# Mutations in a minibinder against a YdhG-like protein

The target is a YdhG-like domain-containing protein from the Terrabacteria group.

Target sequence: MASILTAWICGPSPNSPAPSITHTIHADKLPCMTANAISAHLNQFTGMQRKALNALRAAIAQELPTARLVIKYGIPTFVVAGVPLIGFSGYKNHNSIFPYGGLVAGLLAKDLARYSQTKGSLHFPVDTIFPKPLLKRLLRQKLTQINSTFPNRKGEYLELYGNGIVKAQGRYRAAKMHGDWVWHRKDGSRLRSGAFIAGKQVGIWITYDRTGKPYKKTNFGP

Starting binder sequence: MRLREILREFVKMNPPGIDKAEALPLLAITIDQDPENARAAKEVYDKVKKMSEEEVEEFFRRNYG

Predicted starting complex, target first:
Amino acid sequence: MASILTAWICGPSPNSPAPSITHTIHADKLPCMTANAISAHLNQFTGMQRKALNALRAAIAQELPTARLVIKYGIPTFVVAGVPLIGFSGYKNHNSIFPYGGLVAGLLAKDLARYSQTKGSLHFPVDTIFPKPLLKRLLRQKLTQINSTFPNRKGEYLELYGNGIVKAQGRYRAAKMHGDWVWHRKDGSRLRSGAFIAGKQVGIWITYDRTGKPYKKTNFGP
Amino acid sequence: MRLREILREFVKMNPPGIDKAEALPLLAITIDQDPENARAAKEVYDKVKKMSEEEVEEFFRRNYG
């Protein structure tokens, strides 16, 4: 999953500092430079529909402070650590939330019963502000679902905090931790980095302070 | 993995009369995230992208069965 998503995303690698949408737009001449594209997309809507979509955008951004907002699949999409997490747009007779990879059925069934759905989208009225408490629960379920898919079949590992910030990222090989690993605090600052071979710590392991400065190093050797 | 089977499932799982504007994102998501069905979804996407709204409705209806 993460490698497929990385192939389509023009943004920084998973080992980069916590990305910002603004930084990505200013740093690159990539096809995914998107602040003007997001505004252009949302400005095609008018009246209460535009207000509802902008309110949804702002509410998601508040819950996912390090997510990048890009156009993917032709719609505004929040991306966390290279993973498309949620997209949204407006249409003639409704607005849609695209939860990518679905939702855990049953856990939100009562909360979502008043909204119609397609296989890949949840609909809400053009003139309705999507409720923030429900959005928070939806995002929490999406983050839990994403975490549950790792390690994936390609041996990639990703674990996200409840606010979408990367907690841990690395790889497995033959069911053991392998290669470079990084851990972050909930504020996005790097906590620790180091490498494994066949589940055994090797080389230099670094613990960082909240400013990103190494303050402890341990050498585990080959 | 045949086009007809993928189209039938797509239409079956979406509201009747889904418009072109929402169908395109849904197909693009399938292309990216479902390797088994990606090629067939790409064929449908490329056809739908060139159609009018009315042609999209007819295309899905004609290919439903």

All structures, and all verdicts on whether a mutation strengthens, weakens or maintains binding, are computed rather than measured.

## N14Y+D32Y

With N14Y in a loop and D32Y in helix 2, the variant is expected to bind about as well as the starting design, which remains the parent sequence. Binder Asn14 rests against target Thr118, whereas Tyr14 finds no lasting partner. Binder Tyr32 keeps the aspartate's packing against target Tyr73 but loses its hydrogen bond. The binder shifts, apparently absorbing these losses.

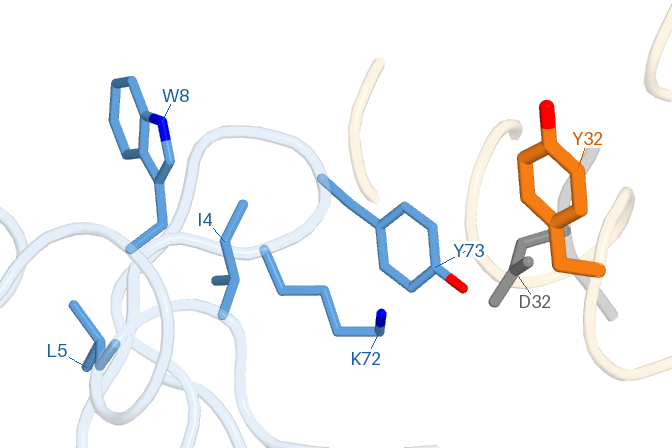
D32Y near target Lys72 and Tyr73, with the old side chain in gray, the new one in orange and target residues in blue. Only one of the repeated predictions is pictured each time, with dashes for its possible hydrogen bonds; the text follows the consensus of the predictions, so the two can differ.

## K42A

K42A, in helix 3, leaves predicted binding essentially unchanged and is not kept. Neither lysine nor alanine makes steady contact with the target here, which probably explains the indifference.

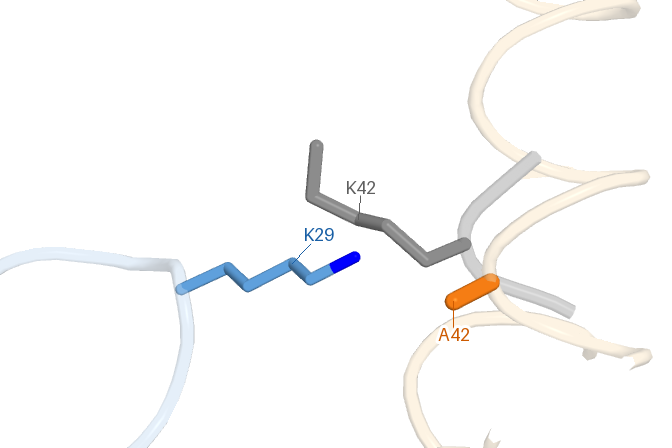
K42A, shown with target Lys29.

## Q33V

The helix 2 mutation Q33V is expected to give a weaker binder and is dropped. Binder Gln33 hydrogen-bonds to target Tyr73. Valine's short, branched side chain cannot make that bond and may offer little packing in exchange, although the variant cannot be placed reliably on the target.

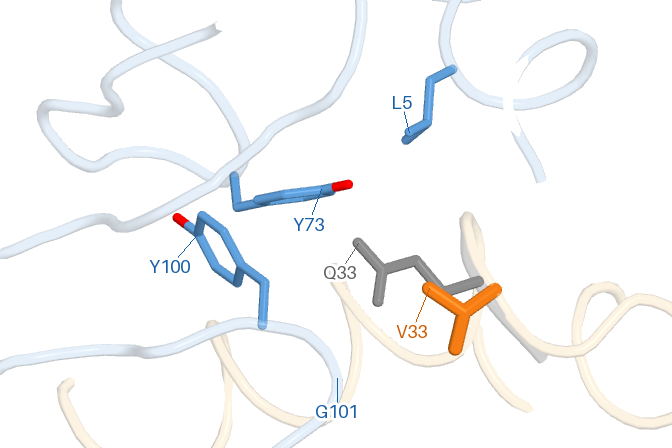
Q33V overlaid on the parent's pose, with target Tyr73, Tyr100 and Gly101.

## A21V+A28Y

A much weaker binder is predicted when helix 2 carries A21V+A28Y, so both alanines stay. Binder Ala21 lies against target Tyr91, and binder Ala28 against target Tyr73. Larger side chains may crowd these rings, but the variant's pose is uncertain and neither mutation is tested alone.

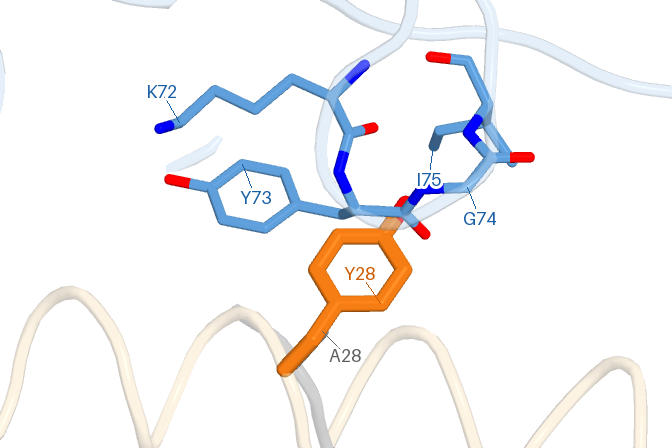
A28Y overlaid on the parent's pose, with target Lys72, Tyr73, Gly74 and Ile75.

## E22D

E22D, in helix 2, is expected to make a far weaker binder and is discarded. Binder Glu22 packs against target Tyr91, Phe98 and His123 while hydrogen-bonding to target His94, Ser96, Ser121 and His123. Aspartate has the same charge but is one methylene shorter. No dependable pose emerges, but a likely explanation is that the carboxylate can no longer reach its partners.

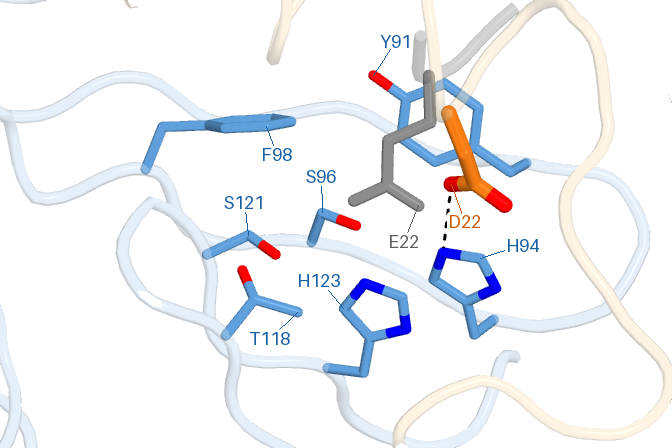
E22D among target Tyr91, His94, Ser96, Phe98, Ser121 and His123.

## M13A+A28S

Combining M13A in helix 1 with A28S in helix 2 gives a predicted weaker binder, which is set aside. Binder Met13 packs against target Lys119, and their backbones share a hydrogen bond. Alanine offers less packing surface, while Ser28 brings a polar group to the binder's contact with target Tyr73. Either could be costly, and the variant's placement is too uncertain to tell.

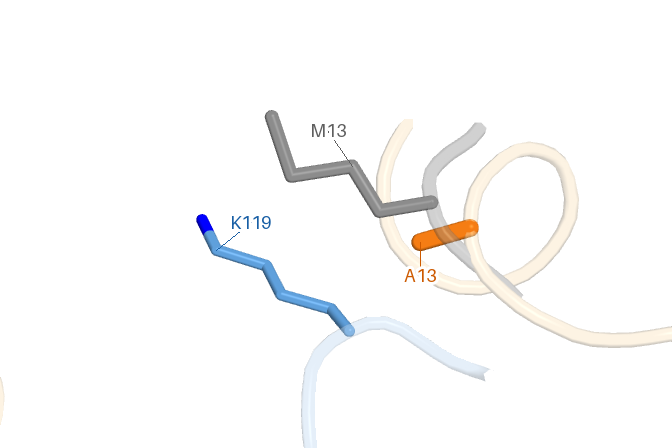
M13A beside target Lys119.

## L26H+I29R

The helix 2 variant L26H+I29R is expected to be a much weaker binder and goes no further. Binder Leu26 meets target Phe98 and Gly120, and binder Ile29 meets target Tyr73 and Tyr100. Burying polar or charged groups on this aromatic patch plausibly costs too much lost hydration, though there is no trustworthy pose to check.

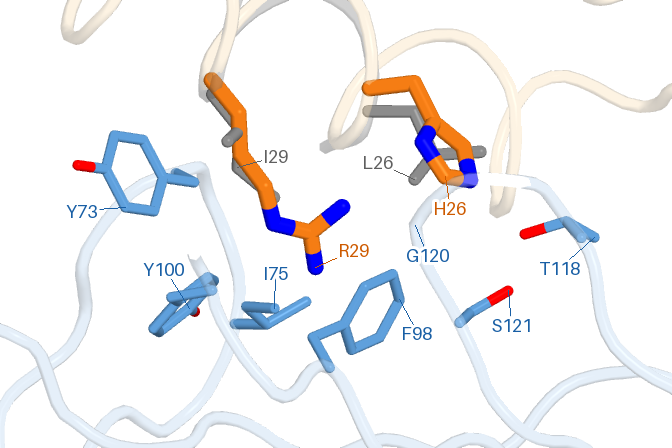
L26H+I29R overlaid on the parent's pose, with target Tyr73, Phe98, Tyr100 and Gly120.

## M13S+V56A

With M13S in helix 1 and V56A in helix 4, the variant is expected to be a stronger binder and becomes the parent sequence. Binder Ser13 gives up methionine's contacts with target Lys119 and only grazes target Ser116, Thr118 and His123. Binder position 56 has no steady target contact before or after.

The binder also shifts. Its Ile6 and Glu9 now pack against target Lys119 and Thr118, respectively, and its Asn14 backbone hydrogen-bonds to target Ser116. In exchange, binder Pro15, Glu22 and Leu26 lose their respective links to target Thr118, Ser121 and Phe98. The new seating may explain the gain, which cannot be credited to either mutation alone.

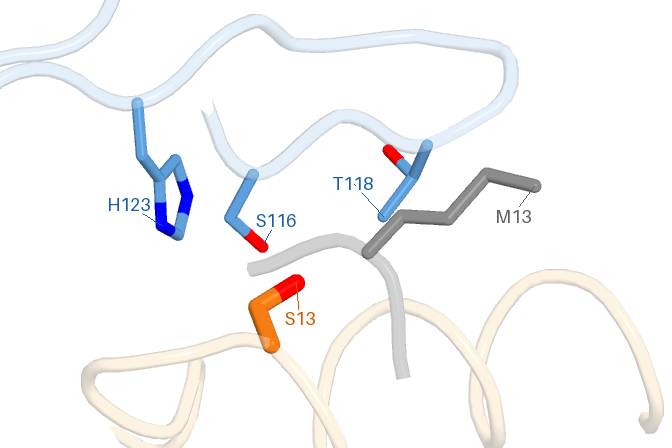
M13S with target Ser116, Thr118 and His123, the old binder overlaid on the new pose.

## Q33F

Q33F, in helix 2, yields a predicted stronger binder and is carried forward. In the parent, binder Gln33 hydrogen-bonds to target Tyr73 and the backbone of target Gly101. Phenylalanine instead packs against target Tyr73, Pro84 and Tyr100, and binder Asn14 loses its bond to target Ser116. A broad ring seems to repay the lost hydrogen bonds, which the smaller valine, tried on an earlier parent, presumably cannot.

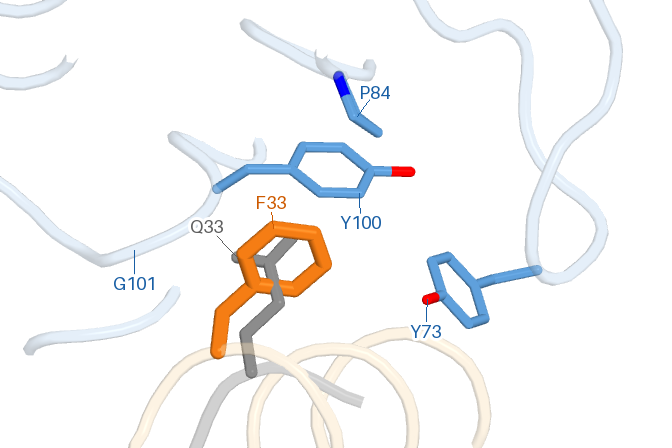
Q33F among target Tyr73, Pro84, Tyr100 and Gly101.

## P25M+N37W

Pairing P25M in helix 2 with N37W in helix 3 is expected to produce a far weaker binder, so the parent sequence stands. Binder Met25 keeps proline's contacts with target Ile75 and Phe98 and adds target Tyr73. Binder Trp37 leans on target Lys119, which asparagine only brushes. However, binder Ile6, Glu9 and Ala21 lose their packing, suggesting that the added bulk disturbs the fit elsewhere.

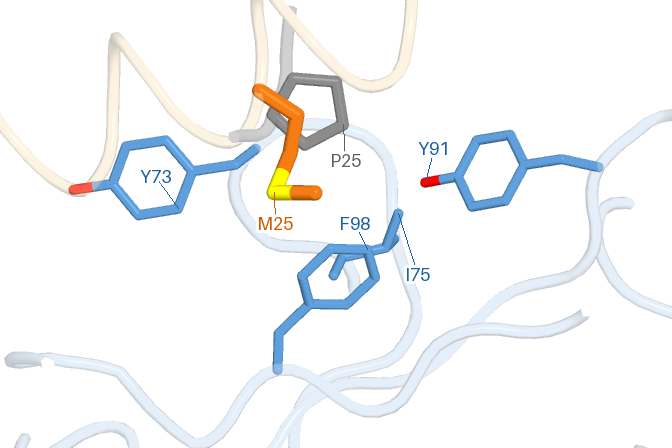
P25M with target Tyr73, Ile75, Tyr91 and Phe98.

## P16K

The loop mutation P16K is expected to make a stronger binder and joins the parent sequence. Binder Pro16 hardly reaches target Asn93, whereas the longer lysine packs against it. That contact may account for the gain, perhaps helped by a less constrained loop backbone.

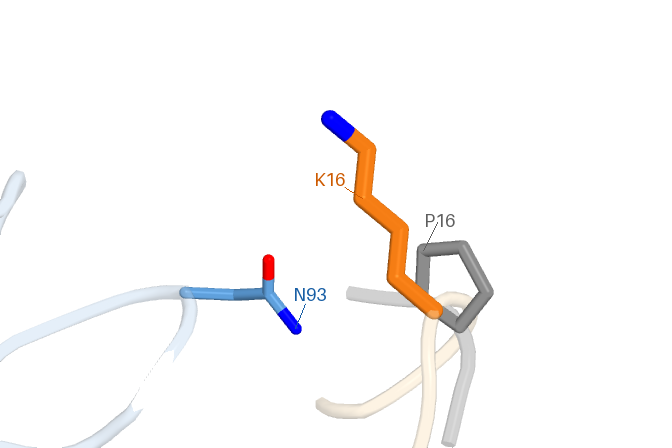
P16K beside target Asn93.

## S13M+F60L

S13M in helix 1 and F60L in helix 4 together give a predicted stronger binder, and both are kept. Where serine only skims the surface, binder Met13 nestles against target Ser116, Gln117, Thr118, Ser121 and His123. Binder Glu22 also regains its hydrogen bond to target Ser121.

Methionine now occupies a different site than in the starting design, which may explain why both its removal and its return accompany gains. Binder position 60 makes no steady target contact, but an effect of F60L on the fold cannot be excluded.

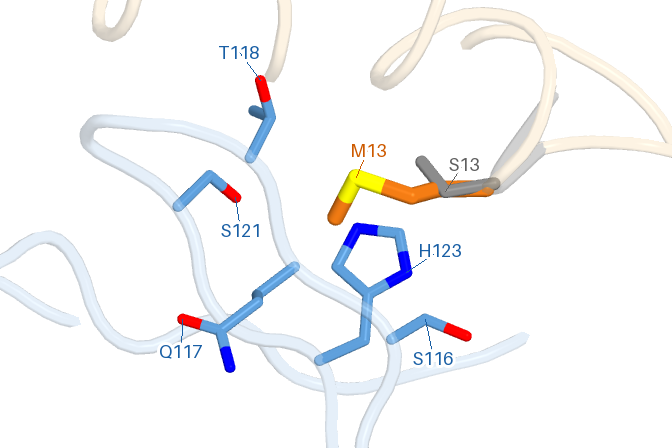
S13M among target Ser116, Gln117, Thr118, Ser121 and His123.

## M1L+I29W

With M1L at the N-terminus and I29W in helix 2, a much weaker binder is expected, and neither is retained. Binder Leu1 loses methionine's contact with target Lys119. Binder Trp29 still meets target Tyr73 and Tyr100 but trades target Phe98 for Gly101. Binder Ile6, Lys16 and Glu22 also lose interactions, so the bulky indole may be unsettling the wider interface.

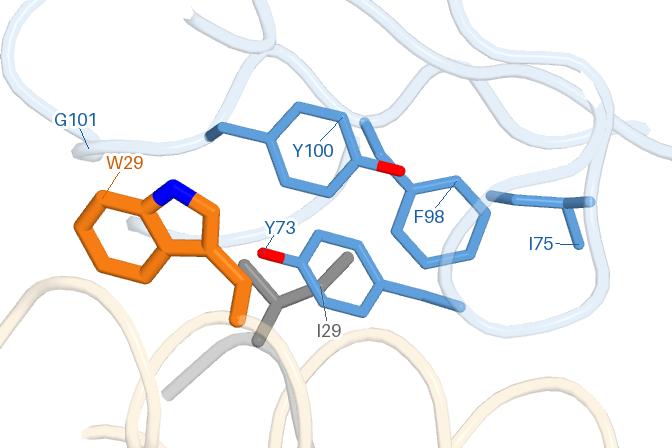
I29W with target Tyr73, Phe98, Tyr100 and Gly101.

## I29M

On its own, I29M is expected to give a far weaker binder, so isoleucine stays in helix 2. Both side chains touch target Tyr73, Phe98 and Tyr100, so the contacts do not explain the drop. Compact, branched isoleucine may simply fit these rings better than flexible methionine.

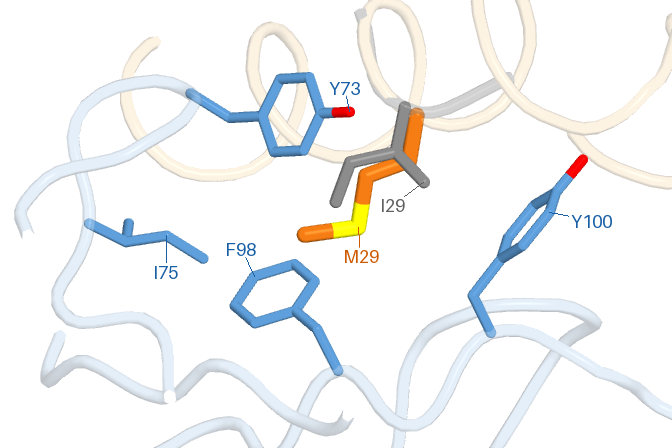
I29M with target Tyr73, Phe98 and Tyr100, the old binder overlaid on the new pose.

## D19E

The loop variant D19E is expected to be a comparable binder and is not adopted. Both acids rest against target Tyr91. Binder Glu19 adds a hydrogen bond to the backbone of target Lys92, while binder Glu22 loses its bond to target Ser121, and these changes may cancel.

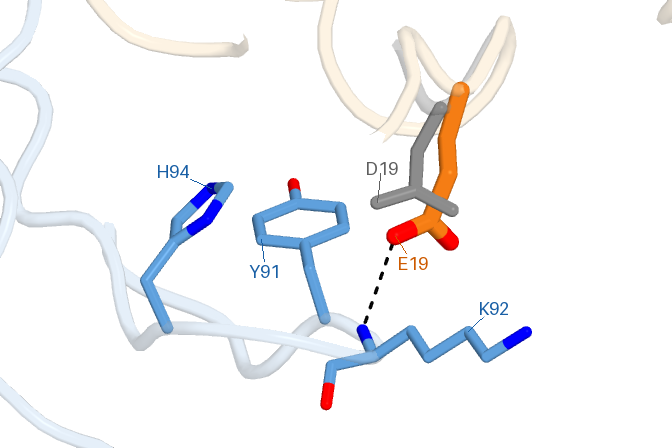
D19E with target Tyr91, Lys92 and His94.

## E5N+F10I

Changing helix 1 with E5N+F10I gives a predicted much weaker binder, leaving the parent sequence as it is. Binder Glu5 and Phe10 only brush target Thr118. Asn5 loses that touch, while Ile10 grazes target Thr118 and Lys119. The damage may be indirect: the pose moves, binder Ile6 loses its backbone bond to target Thr118, and binder Met13 leaves target Ser116 and Ser121.

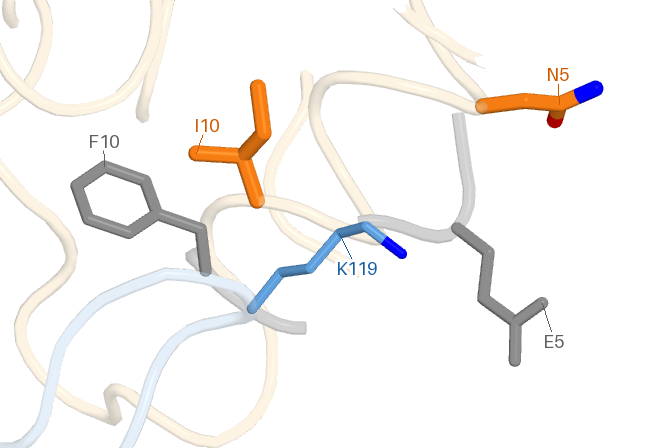
E5N+F10I with target Lys119, the old binder overlaid on the new pose.

## M13D+P25F

The variant with M13D in helix 1 and P25F in helix 2 is expected to be a far weaker binder and is rejected. Of methionine's partners, binder Asp13 keeps only target Thr118. Binder Phe25 adds target Tyr73 and Tyr100 to proline's contacts, but the binder shifts, its Ile6 and Ala21 lose backbone hydrogen bonds, and its Glu22 leaves target Phe98. Lost packing, added bulk or both could be responsible.

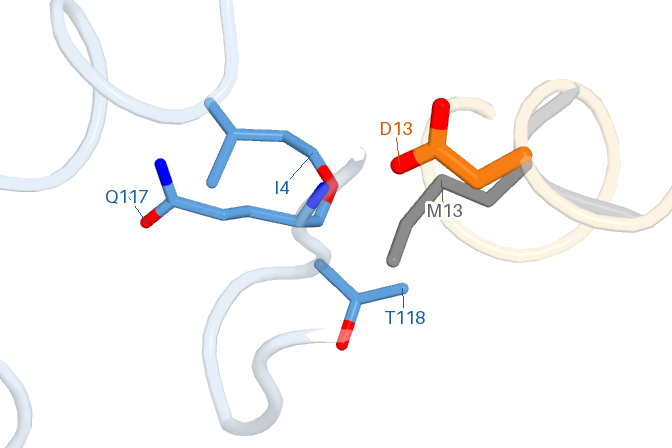
M13D with target Gln117 and Thr118, the old binder overlaid on the new pose.

## P16K+Q33F+V56A+F60L

The best design in the series carries these four mutations, with methionine back at position 13. It is expected to be a much stronger binder than the starting design, and its interface is modelled with confidence.

Final binder sequence: MRLREILREFVKMNPKGIDKAEALPLLAITIDFDPENARAAKEVYDKVKKMSEEEAEEFLRRNYG

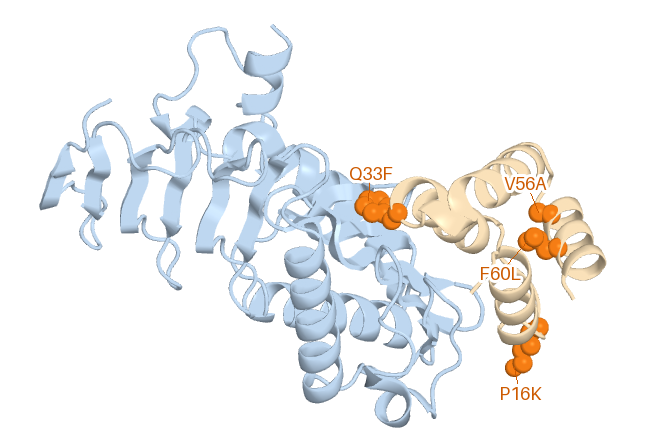
The final complex, with the target in pale blue, the binder in pale orange and side chains that differ from the start as orange spheres.

## What this target wants from a binder

The predictions favor an interface built on binder helix 2. Position 22 calls for glutamate, which reaches target His94, Ser96, Ser121 and His123. The target's aromatic patch of Tyr73, Phe98 and Tyr100 is best served by isoleucine at binder position 29 and phenylalanine at 33. Single mutations support these choices, as well as lysine at loop position 16, beside target Asn93.

Less directly, paired mutations favor keeping the binder's small Ala21, Pro25 and Ala28 and its nonpolar Leu26. In the final pose, they also favor binder Met13 against the target loop around Thr118.

The predictions argue against shortening binder Glu22, replacing Ile29 even with another hydrophobic residue such as methionine, or adding bulk where helix 2 already lies close to the target. A side chain's extra contacts need to be weighed against what the rest of the binder loses.